# Antibody contacts on the helical face of a DUF1330 protein

The surface covered by this antibody Fv was mostly helical, with a few loop residues and a small part of a strand. It belonged to a DUF1330 domain-containing protein from Pseudomonadota. All structures here were computed rather than measured, so every effect on binding is a prediction.

Target sequence: MPVLNFSYATIKDSAAFQDYVRKAAELMQNHNIETVVRGTYRTTLRGNEKIRHVTAVFRYPDLENALRFYNSSAYRDLIPLRDAACEMEIQFYDE

Starting design: VH: QVQLVQSGAEVKKPGSSVKVSCKASGGTLSYSLLSWVRQAPGQGLEYLGYIIPQWGLTNYNEKFKGRVTITADKSTSTAYMELSSLRSEDTAVYYCARGPLLLSASSRDKLVWGQGTMVTVSS VL: DVVMTQSPLSLPVTLGQPASISCRSSQSLVDSDGDTYLNWFQQRPGQSPRRLIYKGSKRESGVPDRFSGSGSGTDFTLKISRVEAEDVGVYYCMQDMNWKWTFGQGTKLEIK

Modelled complex:
């Protein structure tokens, strides 16, 4: 079952975040992970307003592949940069 | 330090099933990669499959697919391996092994093995 | 399926002398990120296996420094610089790419 990875980030440091995104995108290309969409927060219809907030959606062949990616040494090496750059939520949904 | 304690030896008849338990102490199984391996007398190590208890995600060696079922109970920190339709060739010591599944930067934990469970299949 | 082939299968050694065990995989064990998925295990008589080396060359905590792993791609070597009596047992290489394990046949190390 394909899995959609929804990522949401509240940016803390814009330069660090751009560096994280570039490096993470390179890793995802090496792992044949499809980028479905990226978005920058515009407004809220119902719920809480967000500040400096972005989203992205990626497609994996299955949950096992998604977990292997996030558990890879290369991705784990980016976690300090990610956590310095943003507060991130990562969720998986069946497609 | 995590320790894995397995259930005791079993003697089974052909055609029956066996369920071996593997209990973690000194830690949790939730974010673990827990694998099962067997070793027939005088033979090498043979992989059966794994479970990630947090999500119940399993993968089985194709040789055993359809006969092996791996489960876990997070509340008791116990994993189980059930092998059905037993044959004399299934006589072996069955091991569980646990490694951490790291989803964030953290210290590396050791790969830990259970003590093994002898399963004898005889008429 | 990845095939793991060890040599030698039997290795008699004199105490205090070096020992070397080879392992070859049918496919590269290096992924696109440069990680090596090769492990070495020791199984002493009557005991569970224990890991000695992971990622091709990294020593597990508590493993004596006389054990070292080397190699690349498909060819790997476990070395014991000075064999001690406690080193008697069977040594296995194992690949763990995609969390699926494949063991070599084992190498039985004995003291002459």
């Amino acid at each position: 079952m394909p899995v959609l990875n929804f990522s949401y980030a509240t940016i803390k440091d814009s330069a660090a975040f751009q560096d994280y995104v570039r490096k993470a995108a390179e890793l995802m290309q090496n792992h044949n992970i499809e980028t479905v969409v990226r978005g920058t927060y515009r407004t809220t219809l119902r719920g809480n307003e967000k500040i400096r907030h972005v989203t992205a959606v990626f497609r994996y062949p299955d949950l096992e592949n998604a977990l292997r990616f996030y558990n890879s040494s290369a991705y784990r090496d980016l976690i300090p940069l990610r956590d310095a750059a943003c507060e991130m939520e990562i969720q998986f949904y069946d497609e | 330090q995590v320790q894995l304690v397995q259930s005791g030896a079993e003697v089974k008849k052909p055609g029956s099933s066996v369920k071996v338990s593997c209990k973690a102490s000194g830690g949790t199984l939730s974010y673990s990669l827990l694998s099962w391996v067997r070793q027939a007398p005088g033979q090498g190590l043979e992989y059966l499959g794994y479970i990630i208890p947090q999500w119940g995600l399993t993968n089985y060696n194709e040789k055993f697919k359809g006969r092996v079922t791996i489960t876990a109970d997070k509340s008791t920190s116990t994993a189980y391996m059930e092998l059905s339709s037993l044959r004399s060739e299934d006589t072996a010591v069955y091991y569980c092994a646990r490694g951490p599944l790291l989803l964030s930067a953290s210290s590396r934990d050791k790969l830990v093995w259970g003590q093994g469970t002898m399963v004898t299949v005889s008429s | 399926d990845v095939v793991m082939t060890q040599s030698p299968l039997s290795l008699p050694v004199t105490l205090g002398q070096p020992a070397s065990i080879s392992c070859r995989s049918s496919q590269s064990l290096v992924d696109s990120d440069g990680d090596t998925y090769l492990n070495w295990f020791q199984q002493r008589p009557g005991q569970s296996p224990r890991r000695l080396i992971y990622k091709g060359s990294k020593r597990e905590s508590g493993v004596p420094d006389r054990f070292s792993g080397s190699g690349s791609g498909t060819d790997f070597t476990l070395k014991i610089s000075r064999v001690e009596a406690e080193d008697v047992g069977v040594y296995y290489c194992m690949q763990d790419m995609n969390w699926k394990w494949t063991f070599g046949q084992g190498t039985k190390l004995e003291i002459k």

Binder residues carry H: for the heavy chain or L: for the light chain and are numbered sequentially along each, while target residues have no prefix. Each step was made on the running best and compared with it.

## The light-chain loops and CDR-H2

Step 1 combined L:Asp35Gln in CDR-L1 with L:Asn98Tyr and L:Trp99Asp in CDR-L3. In their presence, predicted binding appeared diminished, and they were dropped. One loop lost a negative charge, while the other gained one in place of a large aromatic ring. Neither this variant nor the starting design could be placed reliably on the target, and no single mutation could be blamed.

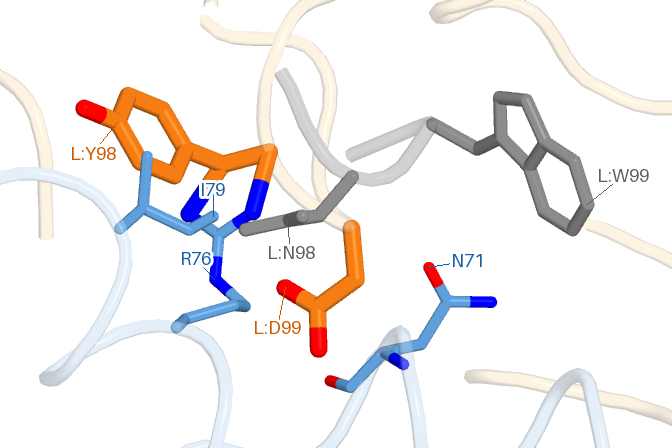
L:Trp99Asp and L:Asn98Tyr are shown with the old binder laid onto the new pose, old side chains in gray, new ones in orange, and target Asn71, Arg76 and Ile79 in blue. The close-ups each come from a single predicted structure, whose polar contacts are dashed; some don't hold up in repeat predictions, and the text doesn't count them.

Step 2 suggested that if the binder took on H:Tyr50Thr, its engagement with the target would likely be impaired. A small, branched side chain replaced an aromatic ring in CDR-H2. With both poses uncertain, contacts could not explain the loss, and the tyrosine stayed.

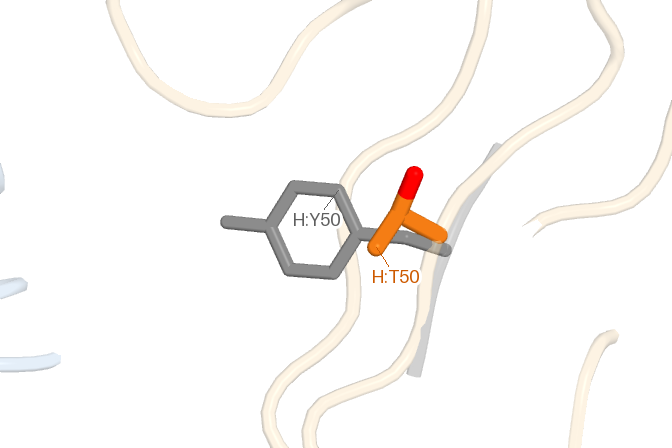
H:Tyr50Thr is shown with the old binder laid onto the new pose and no target residue near enough to draw.

## CDR-H3 and its neighbouring loops

In step 3, H:Leu103Lys was predicted to render the binder less potent than the running best. Putting a charge at a hydrophobic CDR-H3 position may have been costly, but there was no dependable pose to check this against. The leucine was retained.

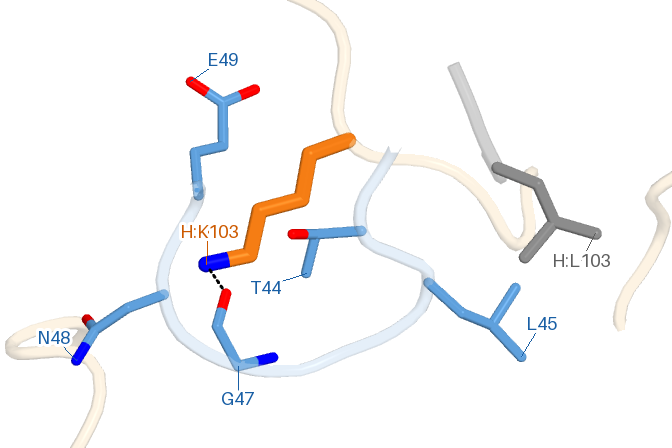
H:Leu103Lys is shown near target Thr44, Leu45, Gly47, Asn48 and Glu49, with the old binder overlaid on the new pose.

Step 4 joined H:Leu101Ile and H:Leu102His to L:Asp35Asn. In this binder, the set reduced computed binding and was discarded. It reshaped one CDR-H3 leucine, made the next more polar and neutralized a CDR-L1 charge. The binding geometry remained unresolved, as did each mutation's share of the loss.

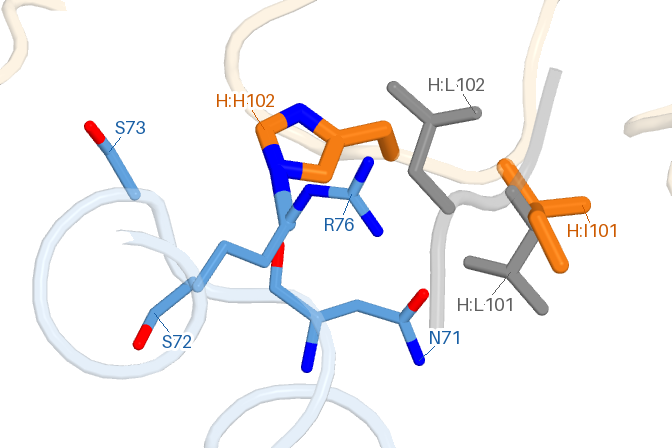
H:Leu102His and H:Leu101Ile are shown with target Asn71, Ser72, Ser73 and Arg76.

Step 5 introduced H:Gly56Ser, and predicted affinity held about level. The new CDR-H2 serine made no lasting contact with the target, which was consistent with its small effect. It was not carried forward.

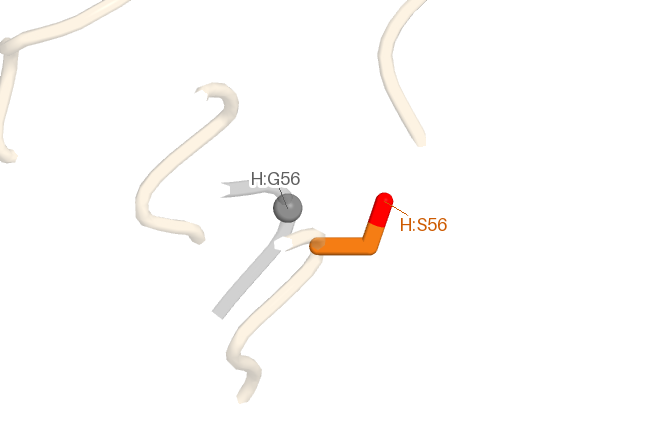
H:Gly56Ser is shown with no target residue within drawing range.

## CDR-L1 and CDR-L3

In step 6, with L:Asp33Arg present, modelled binding appeared weaker. A short acidic side chain in CDR-L1 became long and basic. Without a trustworthy pose, the effects of charge and size could not be separated, and the aspartate stayed.

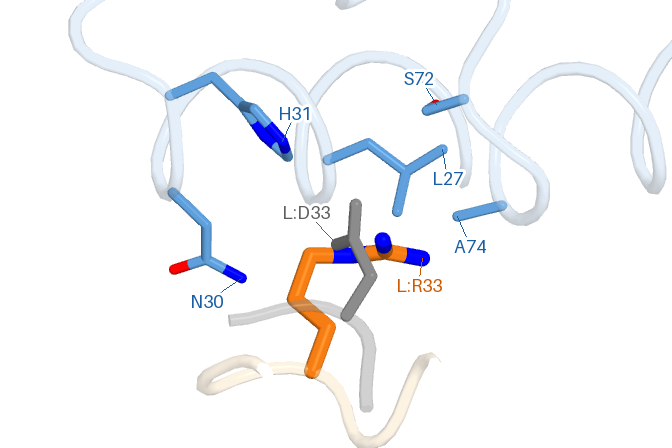
L:Asp33Arg is shown with target Leu27, Asn30, His31, Ser72 and Ala74.

Step 7 gave the binder H:Leu101Thr, L:Asp33Asn and L:Asn98Val, and its engagement was expected to be roughly preserved. All three changed polarity or charge without adding much bulk. The pose was still uncertain, and opposing effects might have cancelled. The set was not kept.

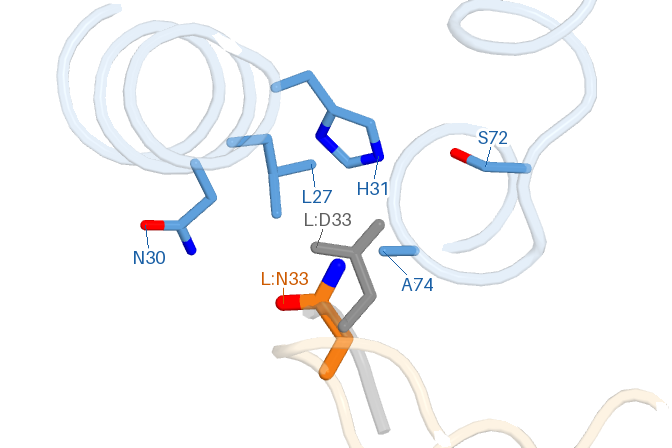
L:Asp33Asn is shown with target Leu27, Asn30, His31, Ser72 and Ala74.

In step 8, L:Asn98Asp was predicted to leave the binder about as potent as the running best. The CDR-L3 aspartate lay against target Arg68 and formed a salt bridge with it. The charges were complementary, but the cost of stripping water from them may have offset their attraction. The asparagine remained.

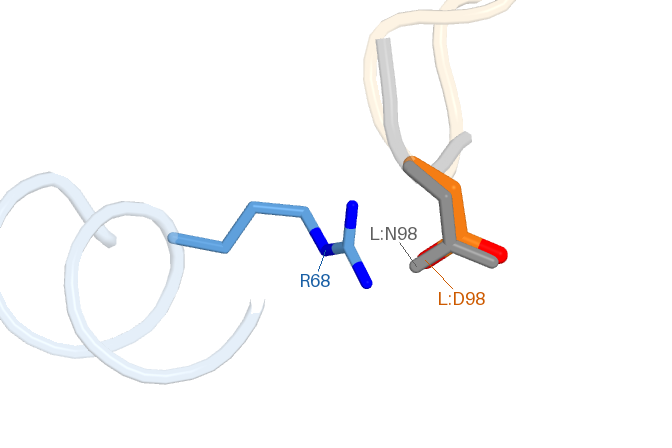
L:Asn98Asp is shown beside target Arg68.

## H:Leu102 in CDR-H3 and L:Asp35 in CDR-L1

Step 9 made H:Leu102Thr, which reduced predicted binding in this binder and was dropped. Threonine offered less hydrophobic surface and a shorter reach than leucine, a plausible cause that the uncertain poses could not confirm.

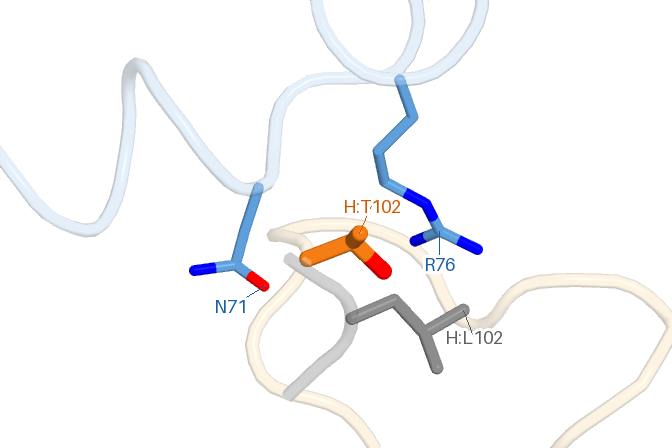
H:Leu102Thr is shown near target Asn71 and Arg76, with the old binder laid onto the new pose.

As a result of L:Asp35Tyr in step 10, computed affinity decreased, so the aspartate stayed. A bulky, neutral ring had replaced a small carboxylate, but neither model was firm enough to tie the loss to a contact.

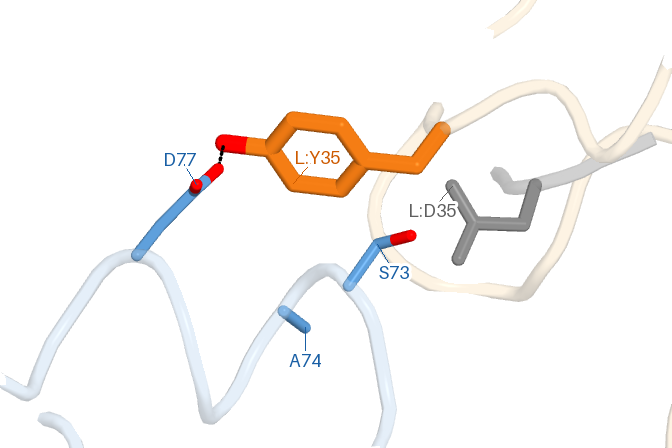
L:Asp35Tyr is shown with target Ser73, Ala74 and Asp77.

Step 11 tested H:Leu102His alone. In its presence, predicted binding appeared diminished, and it was set aside. No reliable pose emerged, but histidine and threonine had now each fared worse than leucine, suggesting a preference for a nonpolar side chain.

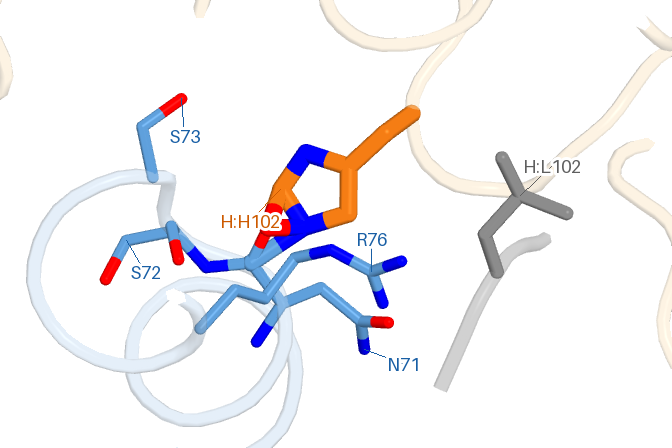
H:Leu102His is shown near target Asn71, Ser72, Ser73 and Arg76, with the old binder overlaid on the new pose.

When the binder took on H:Leu102Trp, H:Ala105Leu and H:Arg108Gly in step 12, its engagement was predicted to be impaired. CDR-H3 gained hydrophobic bulk, lost a charge and probably became more flexible. The models did not settle on a pose or show which change mattered, and none of the three was kept.

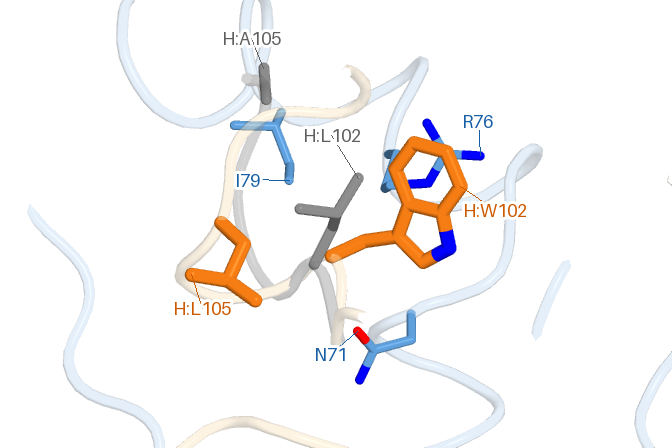
H:Leu102Trp and H:Ala105Leu are shown with target Asn71, Arg76 and Ile79.

In step 13, L:Asp35Glu rendered the modelled binder less potent than the running best and was discarded. Contacts again could not be assigned. Because glutamate kept the charge and added only a methylene group, aspartate's short reach seemed to matter.

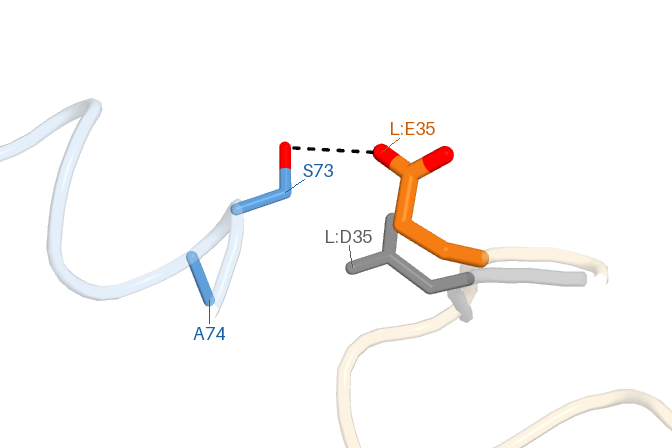
L:Asp35Glu is shown with target Ser73 and Ala74.

## CDR-H1 and the middle of CDR-H3

Step 14 made H:Leu29Ile, which boosted predicted binding and gave a new running best. Unlike the starting design, this variant could be placed on the target, although the CDR-H1 isoleucine had no persistent contact there. Its branching near the backbone may have helped indirectly by shaping the loop.

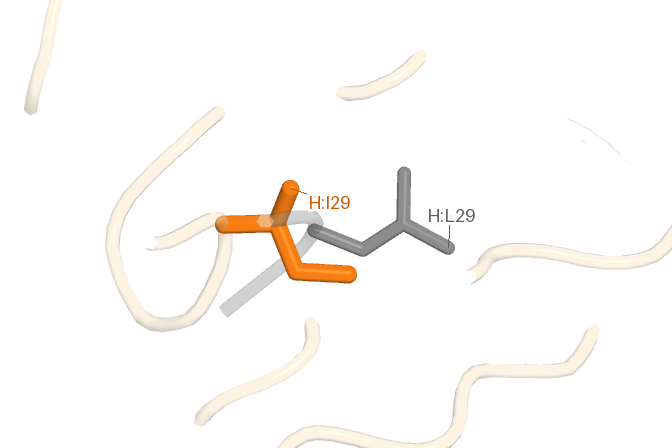
H:Leu29Ile is shown with no target residue close enough to draw.

After H:Ala105Phe in step 15, predicted affinity stayed about the same. The CDR-H3 alanine had only grazed target Arg76 and Ile79, and the phenylalanine found no stable partner. The ring apparently added little at this edge of the interface and was not adopted.

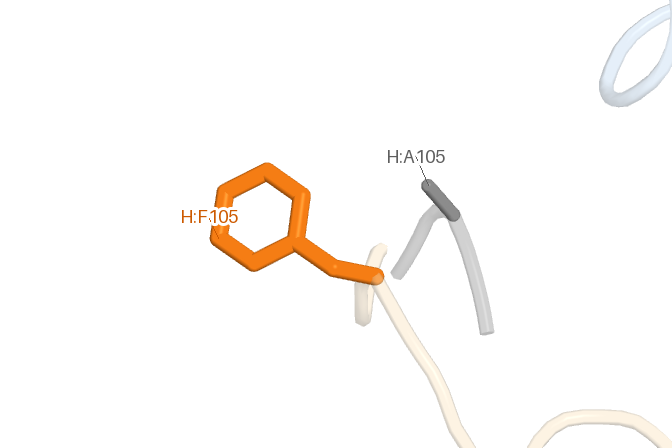
H:Ala105Phe is shown with the old binder laid onto the new pose and no target residue in drawing range.

## The surface around target Arg68 and His31

In step 16, with L:Asn98Gln present, predicted binding appeared greatly diminished, and the mutation was dropped. The asparagine had rested against target Arg68, whereas the glutamine variant no longer had a dependable pose. Both side chains are amides, so length was the likely difficulty. This fitted the earlier tolerance of aspartate and valine and the loss with tyrosine, although the latter two had come with other mutations.

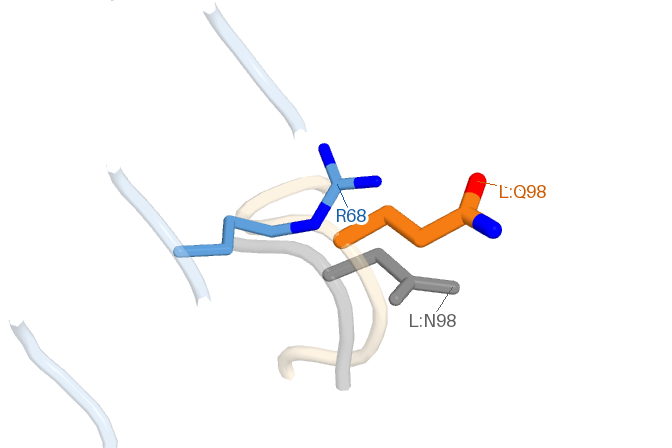
L:Asn98Gln is shown beside target Arg68.

When the binder took on L:Asp33Tyr in step 17, its engagement was predicted to be greatly enhanced, and the variant became the running best. The aspartate had hydrogen-bonded to target Asn30 and His31 and lain against His31 and Ala74. Tyrosine instead nestled against target Leu27, His31, Arg68, Phe69 and Ser72. A broad, neutral ring probably suited this partly hydrophobic patch better than aspartate or the arginine of step 6.

The pose also shifted. L:Ser32 gained a hydrogen bond to target His31, the H:Leu101 backbone gained one to target Asn71, and H:Leu102 moved its packing from target Asn71 to Leu67. Meanwhile, target Glu64 lost its hydrogen bond with H:Tyr50 and its contact with H:Leu57. The improvement may therefore have reflected this rearrangement as well as the ring's own contacts.

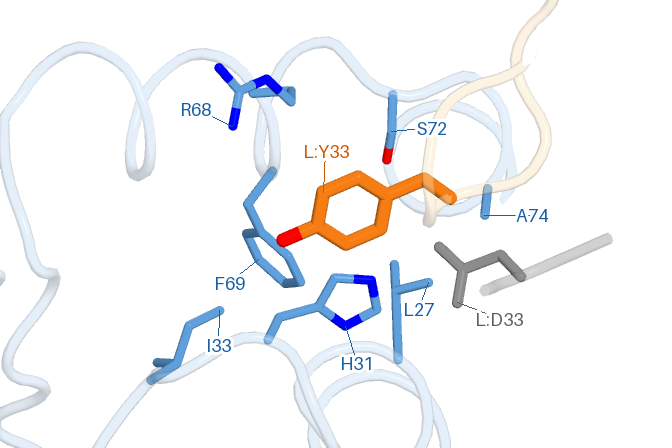
L:Asp33Tyr is shown with target Leu27, His31, Ile33, Arg68, Phe69, Ser72 and Ala74.

## The surface around target Leu63 and Glu64

Step 18 combined H:Trp55Phe, H:Ala105Pro and L:Lys100Arg. Together they were predicted to render the binder more potent than the running best, and all were kept. In CDR-H2, tryptophan had contacted target Leu63, while the smaller phenylalanine also reached Leu67 and the strand residue Phe92, suggesting a closer hydrophobic fit. In CDR-L3, arginine formed a salt bridge with target Glu64, where lysine had lacked a consistent partner.

CDR-H3 gave up some contact. The proline only brushed target Ile79, against which alanine had packed. The H:Leu101 backbone hydrogen bond to target Asn71 disappeared, as did the contact between H:Leu102 and target Leu67. The gains apparently outweighed these losses, but no mutation could be credited alone.

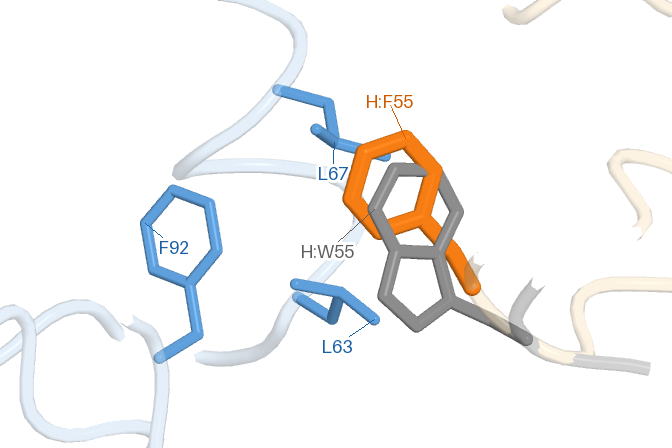
H:Trp55Phe is shown with target Leu63, Leu67 and Phe92.

## The whole interface

The best design overall came from step 18 and carried H:Leu29Ile, H:Trp55Phe, H:Ala105Pro, L:Asp33Tyr and L:Lys100Arg. Its predicted binding was far better than that of the starting design, and its interface was modelled with moderate confidence.

Final design: VH: QVQLVQSGAEVKKPGSSVKVSCKASGGTISYSLLSWVRQAPGQGLEYLGYIIPQFGLTNYNEKFKGRVTITADKSTSTAYMELSSLRSEDTAVYYCARGPLLLSPSSRDKLVWGQGTMVTVSS VL: DVVMTQSPLSLPVTLGQPASISCRSSQSLVDSYGDTYLNWFQQRPGQSPRRLIYKGSKRESGVPDRFSGSGSGTDFTLKISRVEAEDVGVYYCMQDMNWRWTFGQGTKLEIK

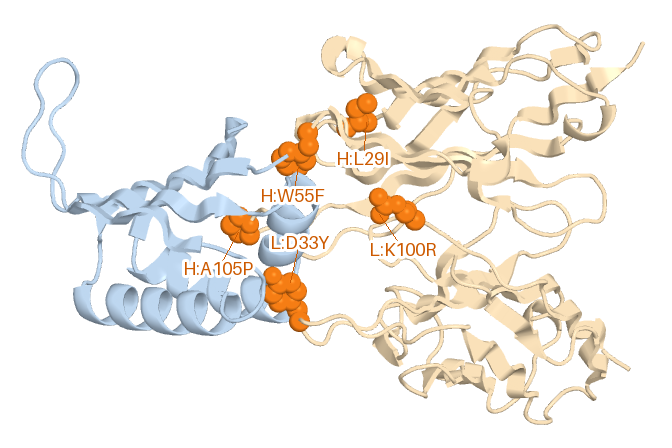
The whole final complex is shown with the target in pale blue, the binder in pale orange and the side chains that differ from the start as orange spheres.

The predictions favored aromatic rings on two patches of the target. The clearest case was L:Tyr33, against target Leu27, His31, Arg68, Phe69 and Ser72. The other was H:Phe55, against target Leu63, Leu67 and Phe92, though it was tested only in combination. Further packing came from H:Leu57 on target Leu63, L:Trp99 on target Glu64 and Leu67, and H:Leu101 on target Asn71.

Around these, the favored design used short polar side chains for hydrogen bonds: L:Ser32 to target His31, L:Asn98 to target Arg68, and L:Asp35 to the side chain and backbone of target Ser73. L:Arg100 supplied a positive charge opposite target Glu64. L:Lys55 also bonded to target Ser73, although it sat near the like charge of target Arg76.

The predictions also favored isoleucine at H:29, despite its lack of steady contact. They argued against longer side chains at L:35 and L:98 and arginine at L:33. On the uncertain starting pose, they also disfavored threonine at H:50 and polar replacements for H:Leu102 or H:Leu103. Overall, they favored rings where the target offered a hydrophobic patch to receive them, with compact polar partners for target Ser73 and Arg68.